A site made largely of loops asks a binder to reconcile exposed backbone, acidic and basic side chains, and a little hydrocarbon within a small area. Here that site belonged to a NUDIX domain-containing protein from the Bacteroidota/Chlorobiota group, and the binder was an 80-residue helical minibinder. All structures and binding changes were computed, and none was measured.

Target: MKKLIDAYIYRESSNEIEFLILQRAKDRIYADQWRMVGGKVKQNEEYAHAALREIEEEVQLRPSFFWVVPSINTFFEDKTNQILHIPAFAAKAPGTFSPILDDEHKRYKWIHISEVSDYIFWPEQQRLMVLIANIVEKKQIVSEWIIKY

Starting binder: PSRSKSFNDELDRLMERLSMRRRYTQRRFRKVYREVIDAAEGSGNSELTEALKRAFALIFEELQALFDELEELIEALKRQ

Predicted starting complex, target first:
Amino acid sequence: MKKLIDAYIYRESSNEIEFLILQRAKDRIYADQWRMVGGKVKQNEEYAHAALREIEEEVQLRPSFFWVVPSINTFFEDKTNQILHIPAFAAKAPGTFSPILDDEHKRYKWIHISEVSDYIFWPEQQRLMVLIANIVEKKQIVSEWIIKY
Amino acid sequence: PSRSKSFNDELDRLMERLSMRRRYTQRRFRKVYREVIDAAEGSGNSELTEALKRAFALIFEELQALFDELEELIEALKRQ
């Protein structure tokens, strides 16, 4: 069974939340598409560890605050006849952070929640970004979701 | 005969070469970044480590801006 994670990197300013999205390099699968950090979980690797590893590998960030989103991206993939379950993690970037990208990505952008539908086409990822923004804005992060590392 | 398919084919090849150079530059930059930051973290001087991170990030952003401008120029030439 394929094990994947998505990591939603955000920053806060005043009353607003922005999400980090990355543009794939031209000569890669899904060229020029915008997406958040994500990838495969390695053999014998925990999901949270995979999320932190992908964050470090793709953008060189050690999050100031890291938590599991209380919702999972679940969908049926007809081609493989599988139900996929993709855990979501949220990672707060410190205010001084600027990404240093791996060679799989050529650009980054910080987008406001109001811009998500202009860049992110998968409905479940849009939903999770809205969910994260609401939880953060209302200060509703539950202590059991916080990951110490 | 105007700036024809042949000229746009050359611009496409130039864009491909630029994209390959961009990726190579990013890979080498990251390698140096990781080596320097790992050494700085190993020293235990957190103030120096954060200053180096800021310096590398600034340089990286300037490099990306240059590549962005070059790609934009090529695309503008194709629209003429």

The starting design, which served as the first running best, laid two helices against the target's Ile100–Asp103 loop and the strand residues Lys106–Tyr108. Every replacement below was made in the binder.

Glu71→Arg altered a second-helix residue that formed a salt bridge with target Arg107. The mutant's predicted binding paralleled that of the running best, which was retained. The pose shifted: Arg71 lay against target Lys26 and Asp27, and binder Ser19 and Arg22 also reached Asp27, perhaps compensating for the lost bridge.

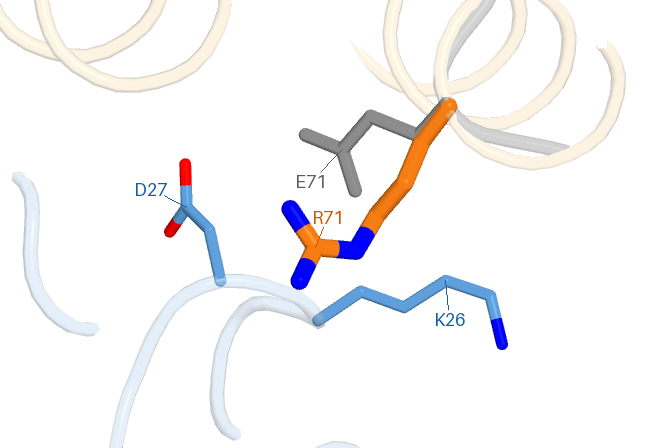
Glu71→Arg near target Lys26 and Asp27, with the old binder laid onto the new pose (old side chain gray, new orange, target residues blue). Here and below, any dashes link polar atoms that lie close in one sampled model; the text follows the consensus of the predictions, so the two can differ.

Phe60→Tyr added a hydroxyl to a second-helix ring that rested on target Ile100 and Leu101. This left modelled binding essentially as it was. Tyr60 preserved the packing and hydrogen-bonded to the Leu101 backbone, while binder Glu61 lost its bond to target Ser98.

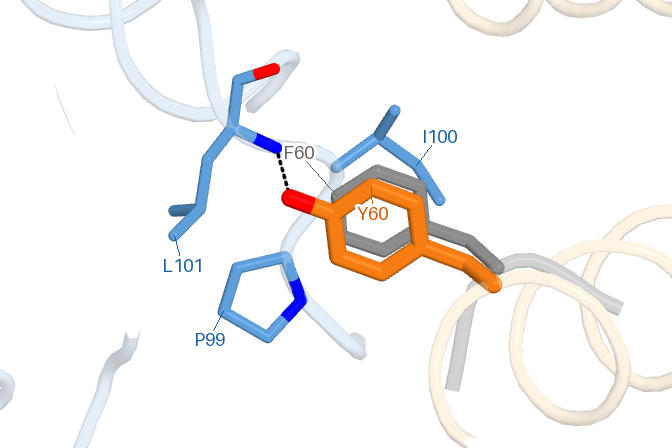
Phe60→Tyr beside target Pro99, Ile100 and Leu101.

Phe60→Gln exchanged the same ring, on target Ile100 and Leu101, for an amide. With this replacement, predicted binding rose sharply, and the mutant became the running best. Binder Gln60 hydrogen-bonded to the backbone of target Pro99 and Leu101 while still touching Ile100. Binder Gln26 moved its backbone bonding from target Asp102 and His105 to Leu101, and the Glu61 bond to target Ser98 again disappeared. A slender amide, able both to donate and to accept, probably matched the exposed loop backbone better than either ring.

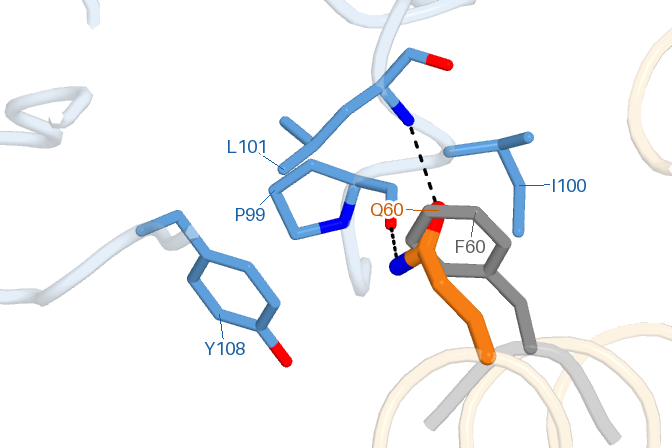
Phe60→Gln with target Pro99, Ile100, Leu101 and Tyr108.

Glu61→Gln neutralized the adjacent residue, which hydrogen-bonded to target Tyr108. Adding it was expected to make binding little different. Gln61 kept the bond, suggesting that this contact did not require a charge.

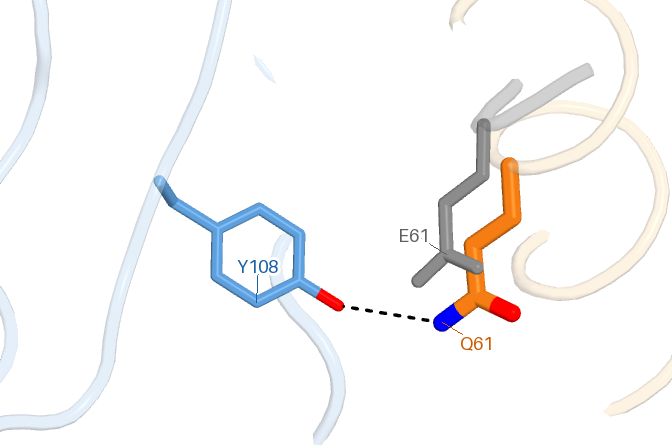
Glu61→Gln beside target Tyr108.

Arg34→Phe replaced a first-helix residue that hydrogen-bonded to target Gln60. The replacement compromised predicted affinity and was set aside. Phe34 lay against that glutamine without bonding to it, and a rigid ring may have been a poor fit beside the polar side chain.

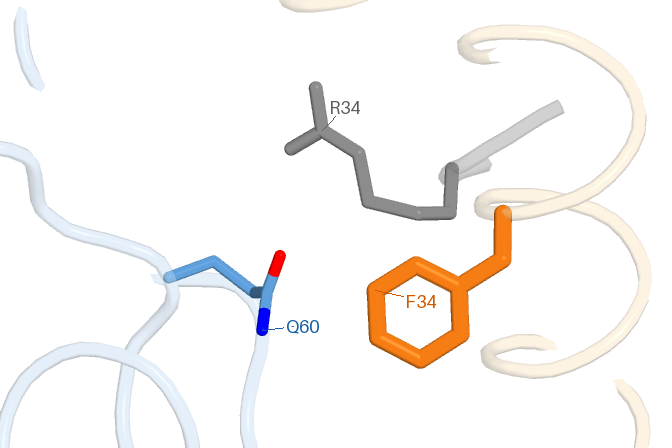
Arg34→Phe beside target Gln60.

Val32→Thr changed a first-helix position without persistent target contact. Carrying it, the binder was about unchanged in modelled binding. Thr32, similar in shape to valine, likewise stayed clear of the target.

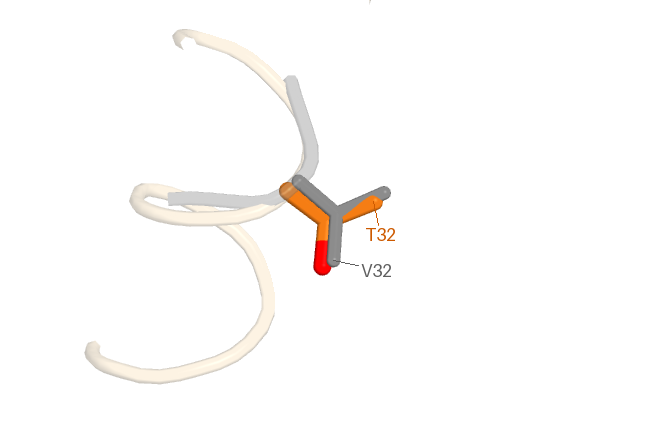
Val32→Thr, with no target residue near enough to draw.

Arg34→Lys kept the positive charge of the residue bonded to target Gln60. The mutant's computed binding roughly matched that of the running best. Lys34 merely leaned on the glutamine, so the hydrogen bond appeared dispensable.

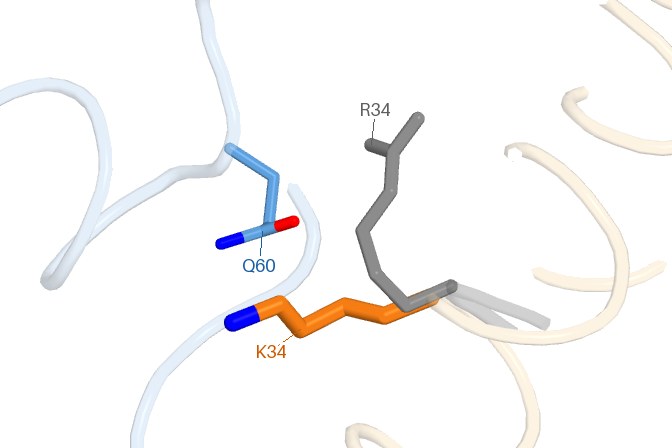
Arg34→Lys beside target Gln60.

Ala65→Glu placed an acid at a second-helix position that made no lasting contact with the target. Predicted binding remained much as before. Glu65 found no stable partner either, despite the nearby target Arg107.

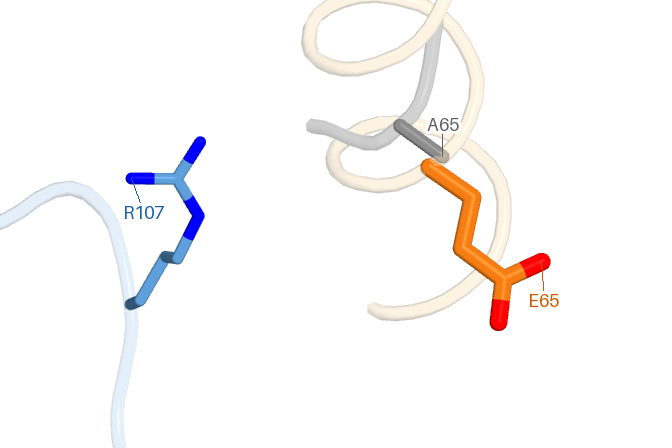
Ala65→Glu near target Arg107.

Tyr33→Leu removed a first-helix ring that packed against target Gln60 and Ile100. When this replacement was made, predicted binding fell steeply, and the mutant was discarded. The complex could not be modelled with confidence, so no new contacts could be assigned. Leucine presumably lacked the reach and flat face needed to cover both target residues.

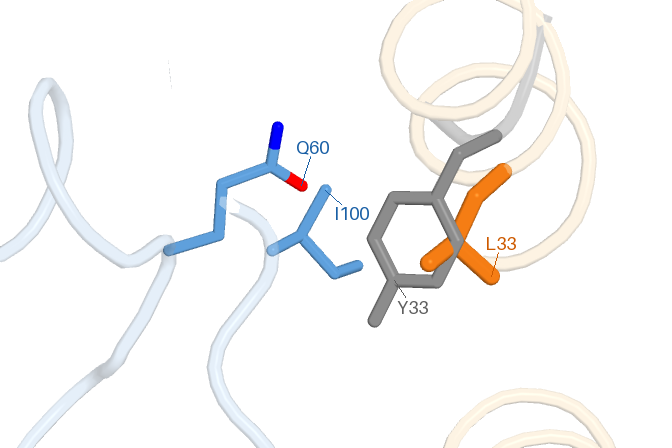
Tyr33→Leu with target Gln60 and Ile100.

Gln60→Glu put a charge on the binder side chain that bonded to the backbone of target Pro99 and Leu101 and touched Ile100. Introducing it was expected to make binding far weaker, so glutamine stayed. No reliable binding geometry emerged. A carboxylate cannot donate to backbone carbonyls and is costly to remove from water, which could explain why it fared worse than the neutral residues tried here.

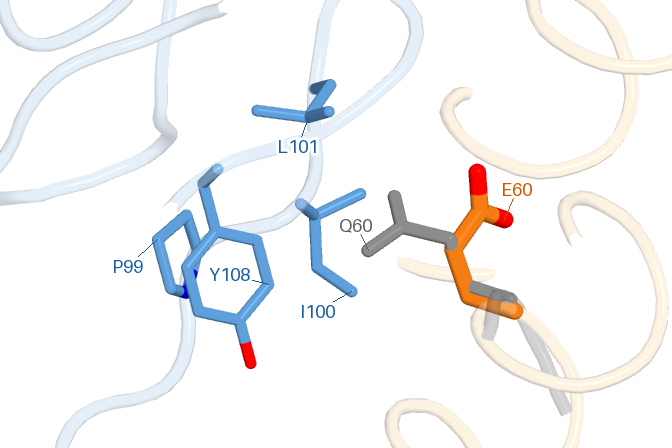
Gln60→Glu, laid onto the earlier design's pose, with target Pro99, Ile100, Leu101 and Tyr108.

Arg34→Thr shortened and neutralized the hydrogen-bonding partner of target Gln60. The replacement spared predicted affinity, without displacing the running best. Thr34 only grazed the glutamine, while binder Arg30 gained bonds to the backbone of target Ile100 and Leu101. Position 34 thus seemed to need neither length nor charge in this setting.

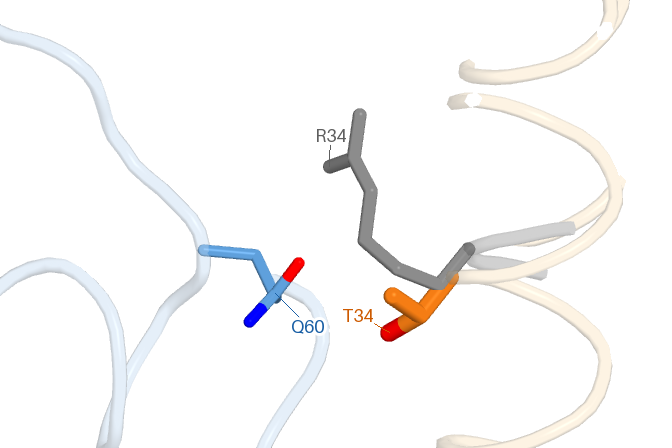
Arg34→Thr near target Gln60.

Arg27→Glu reversed the charge of a first-helix residue salt-bridged to target Asp103. Carrying it, the binder was impaired in modelled binding, and arginine was retained. Glu27 sat close to the aspartate, probably turning attraction into repulsion, and binder Arg30 lost its packing against target Gln60.

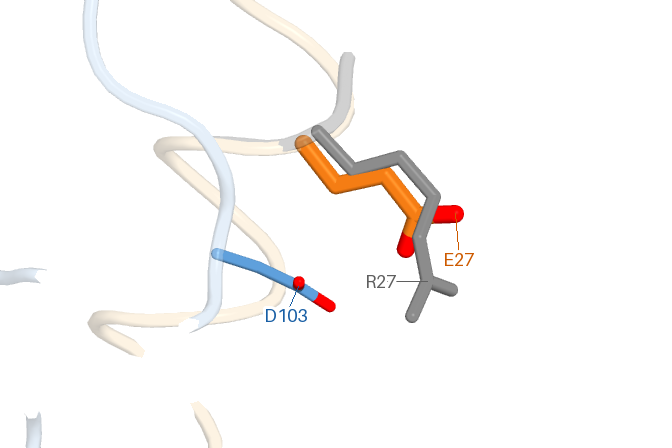
Arg27→Glu beside target Asp103.

Arg30→Val shortened a first-helix residue that bonded to the backbone of target Glu57 and lay against Glu57, Gln60 and Asp102. The mutant outperformed the running best in predicted binding and took its place, with binder Gln60 carried forward. Val30 packed against target Gln60 and Ile100, while binder Arg34 took over the bond to the Glu57 backbone. The compact hydrophobe may have improved coverage of Ile100 while its neighbour preserved the polar contact.

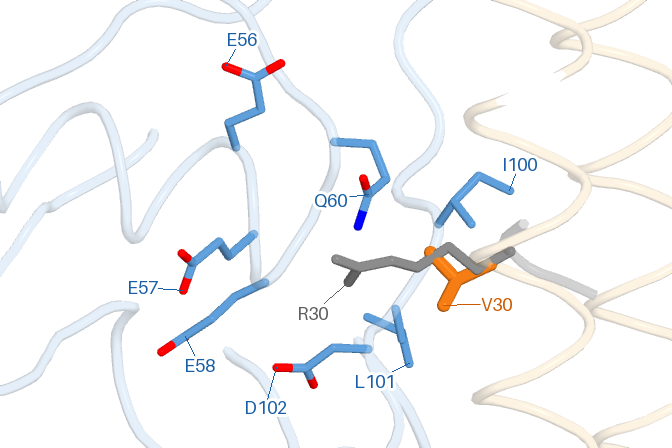
Arg30→Val among target Glu57, Gln60, Ile100 and Asp102.

Arg34→His changed a residue that now bonded to both target Gln60 and the Glu57 backbone. This weakened predicted binding and was not adopted. His34 kept the bond to the glutamine but not to Glu57, and binder Val30 lost its packing on target Gln60 and Ile100. As with phenylalanine, a ring here may have fitted poorly, although the two were examined in different backgrounds.

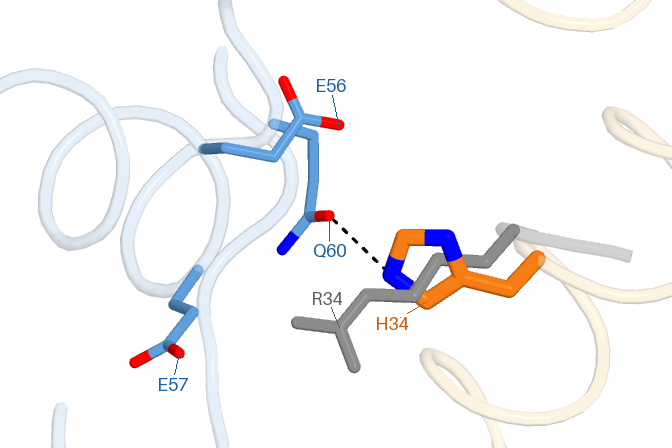
Arg34→His with target Glu56, Glu57 and Gln60.

Arg23→Lys altered a first-helix residue that touched target Ala25 and bonded to the Asp103 backbone. With lysine in place, computed binding stayed about level. Lys23 rested on target Asp103 and formed a salt bridge with Glu104, suggesting that either base could find partners along this acidic stretch.

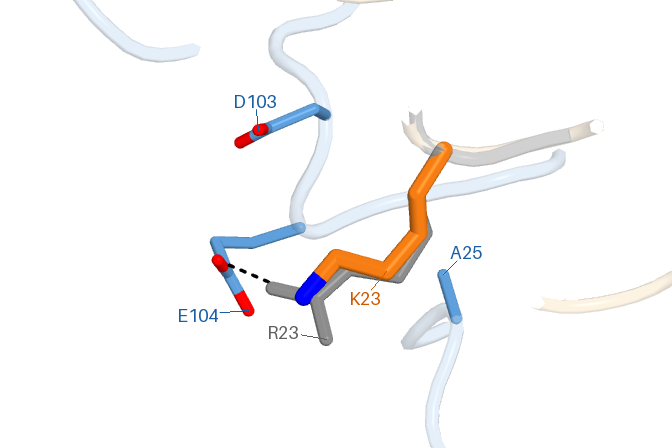
Arg23→Lys with target Ala25, Asp103 and Glu104.

Glu75→Asp shortened a second-helix acid that had no sustained target contact. It was expected to make binding no different. Asp75 also remained out of contact, and the running best stood.

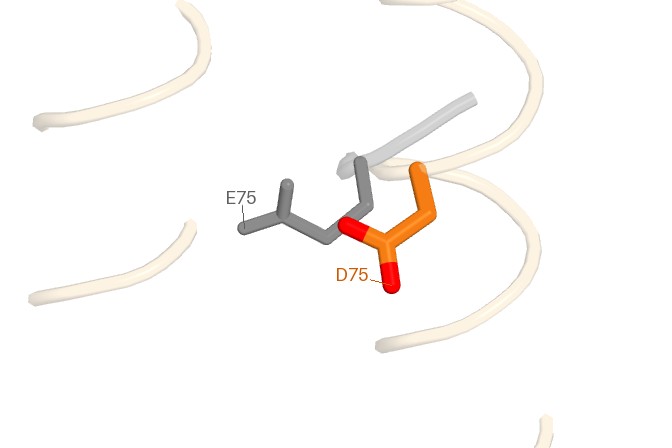
Glu75→Asp, with no target residue within drawing range.

The best design overall carried Arg30→Val/Phe60→Gln. It had a confidently modelled interface and was predicted to bind far better than the starting design.

Final binder: PSRSKSFNDELDRLMERLSMRRRYTQRRFVKVYREVIDAAEGSGNSELTEALKRAFALIQEELQALFDELEELIEALKRQ

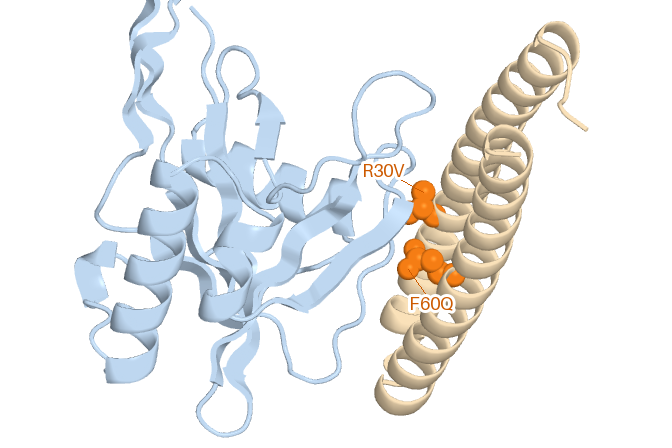
The final complex, with the target pale blue, the binder pale orange and side chains differing from the start as orange spheres.

The predictions favored a binder that surrounded target Ile100 with packing contacts while hydrogen-bonding to the backbone on either side of it. That called for a neutral amide at binder position 60, the tyrosine ring at 33, and a compact hydrophobe at 30. A positive charge was favored at 27, opposite target Asp103. Binder Arg22, Gln26, Phe29, Gln64 and Asp68 also made contacts in the final model, but were never varied.

Position 23 accepted either arginine or lysine, and 61 an acid or an amide, while the replacements at 32, 65, 71 and 75 mattered little. Position 34 tolerated lysine and threonine alongside Arg30, but alongside Val30 its arginine supplied the bond to the target's Glu57 backbone. The predictions argued against acids at 27 or 60, leucine at 33, and rings at 34.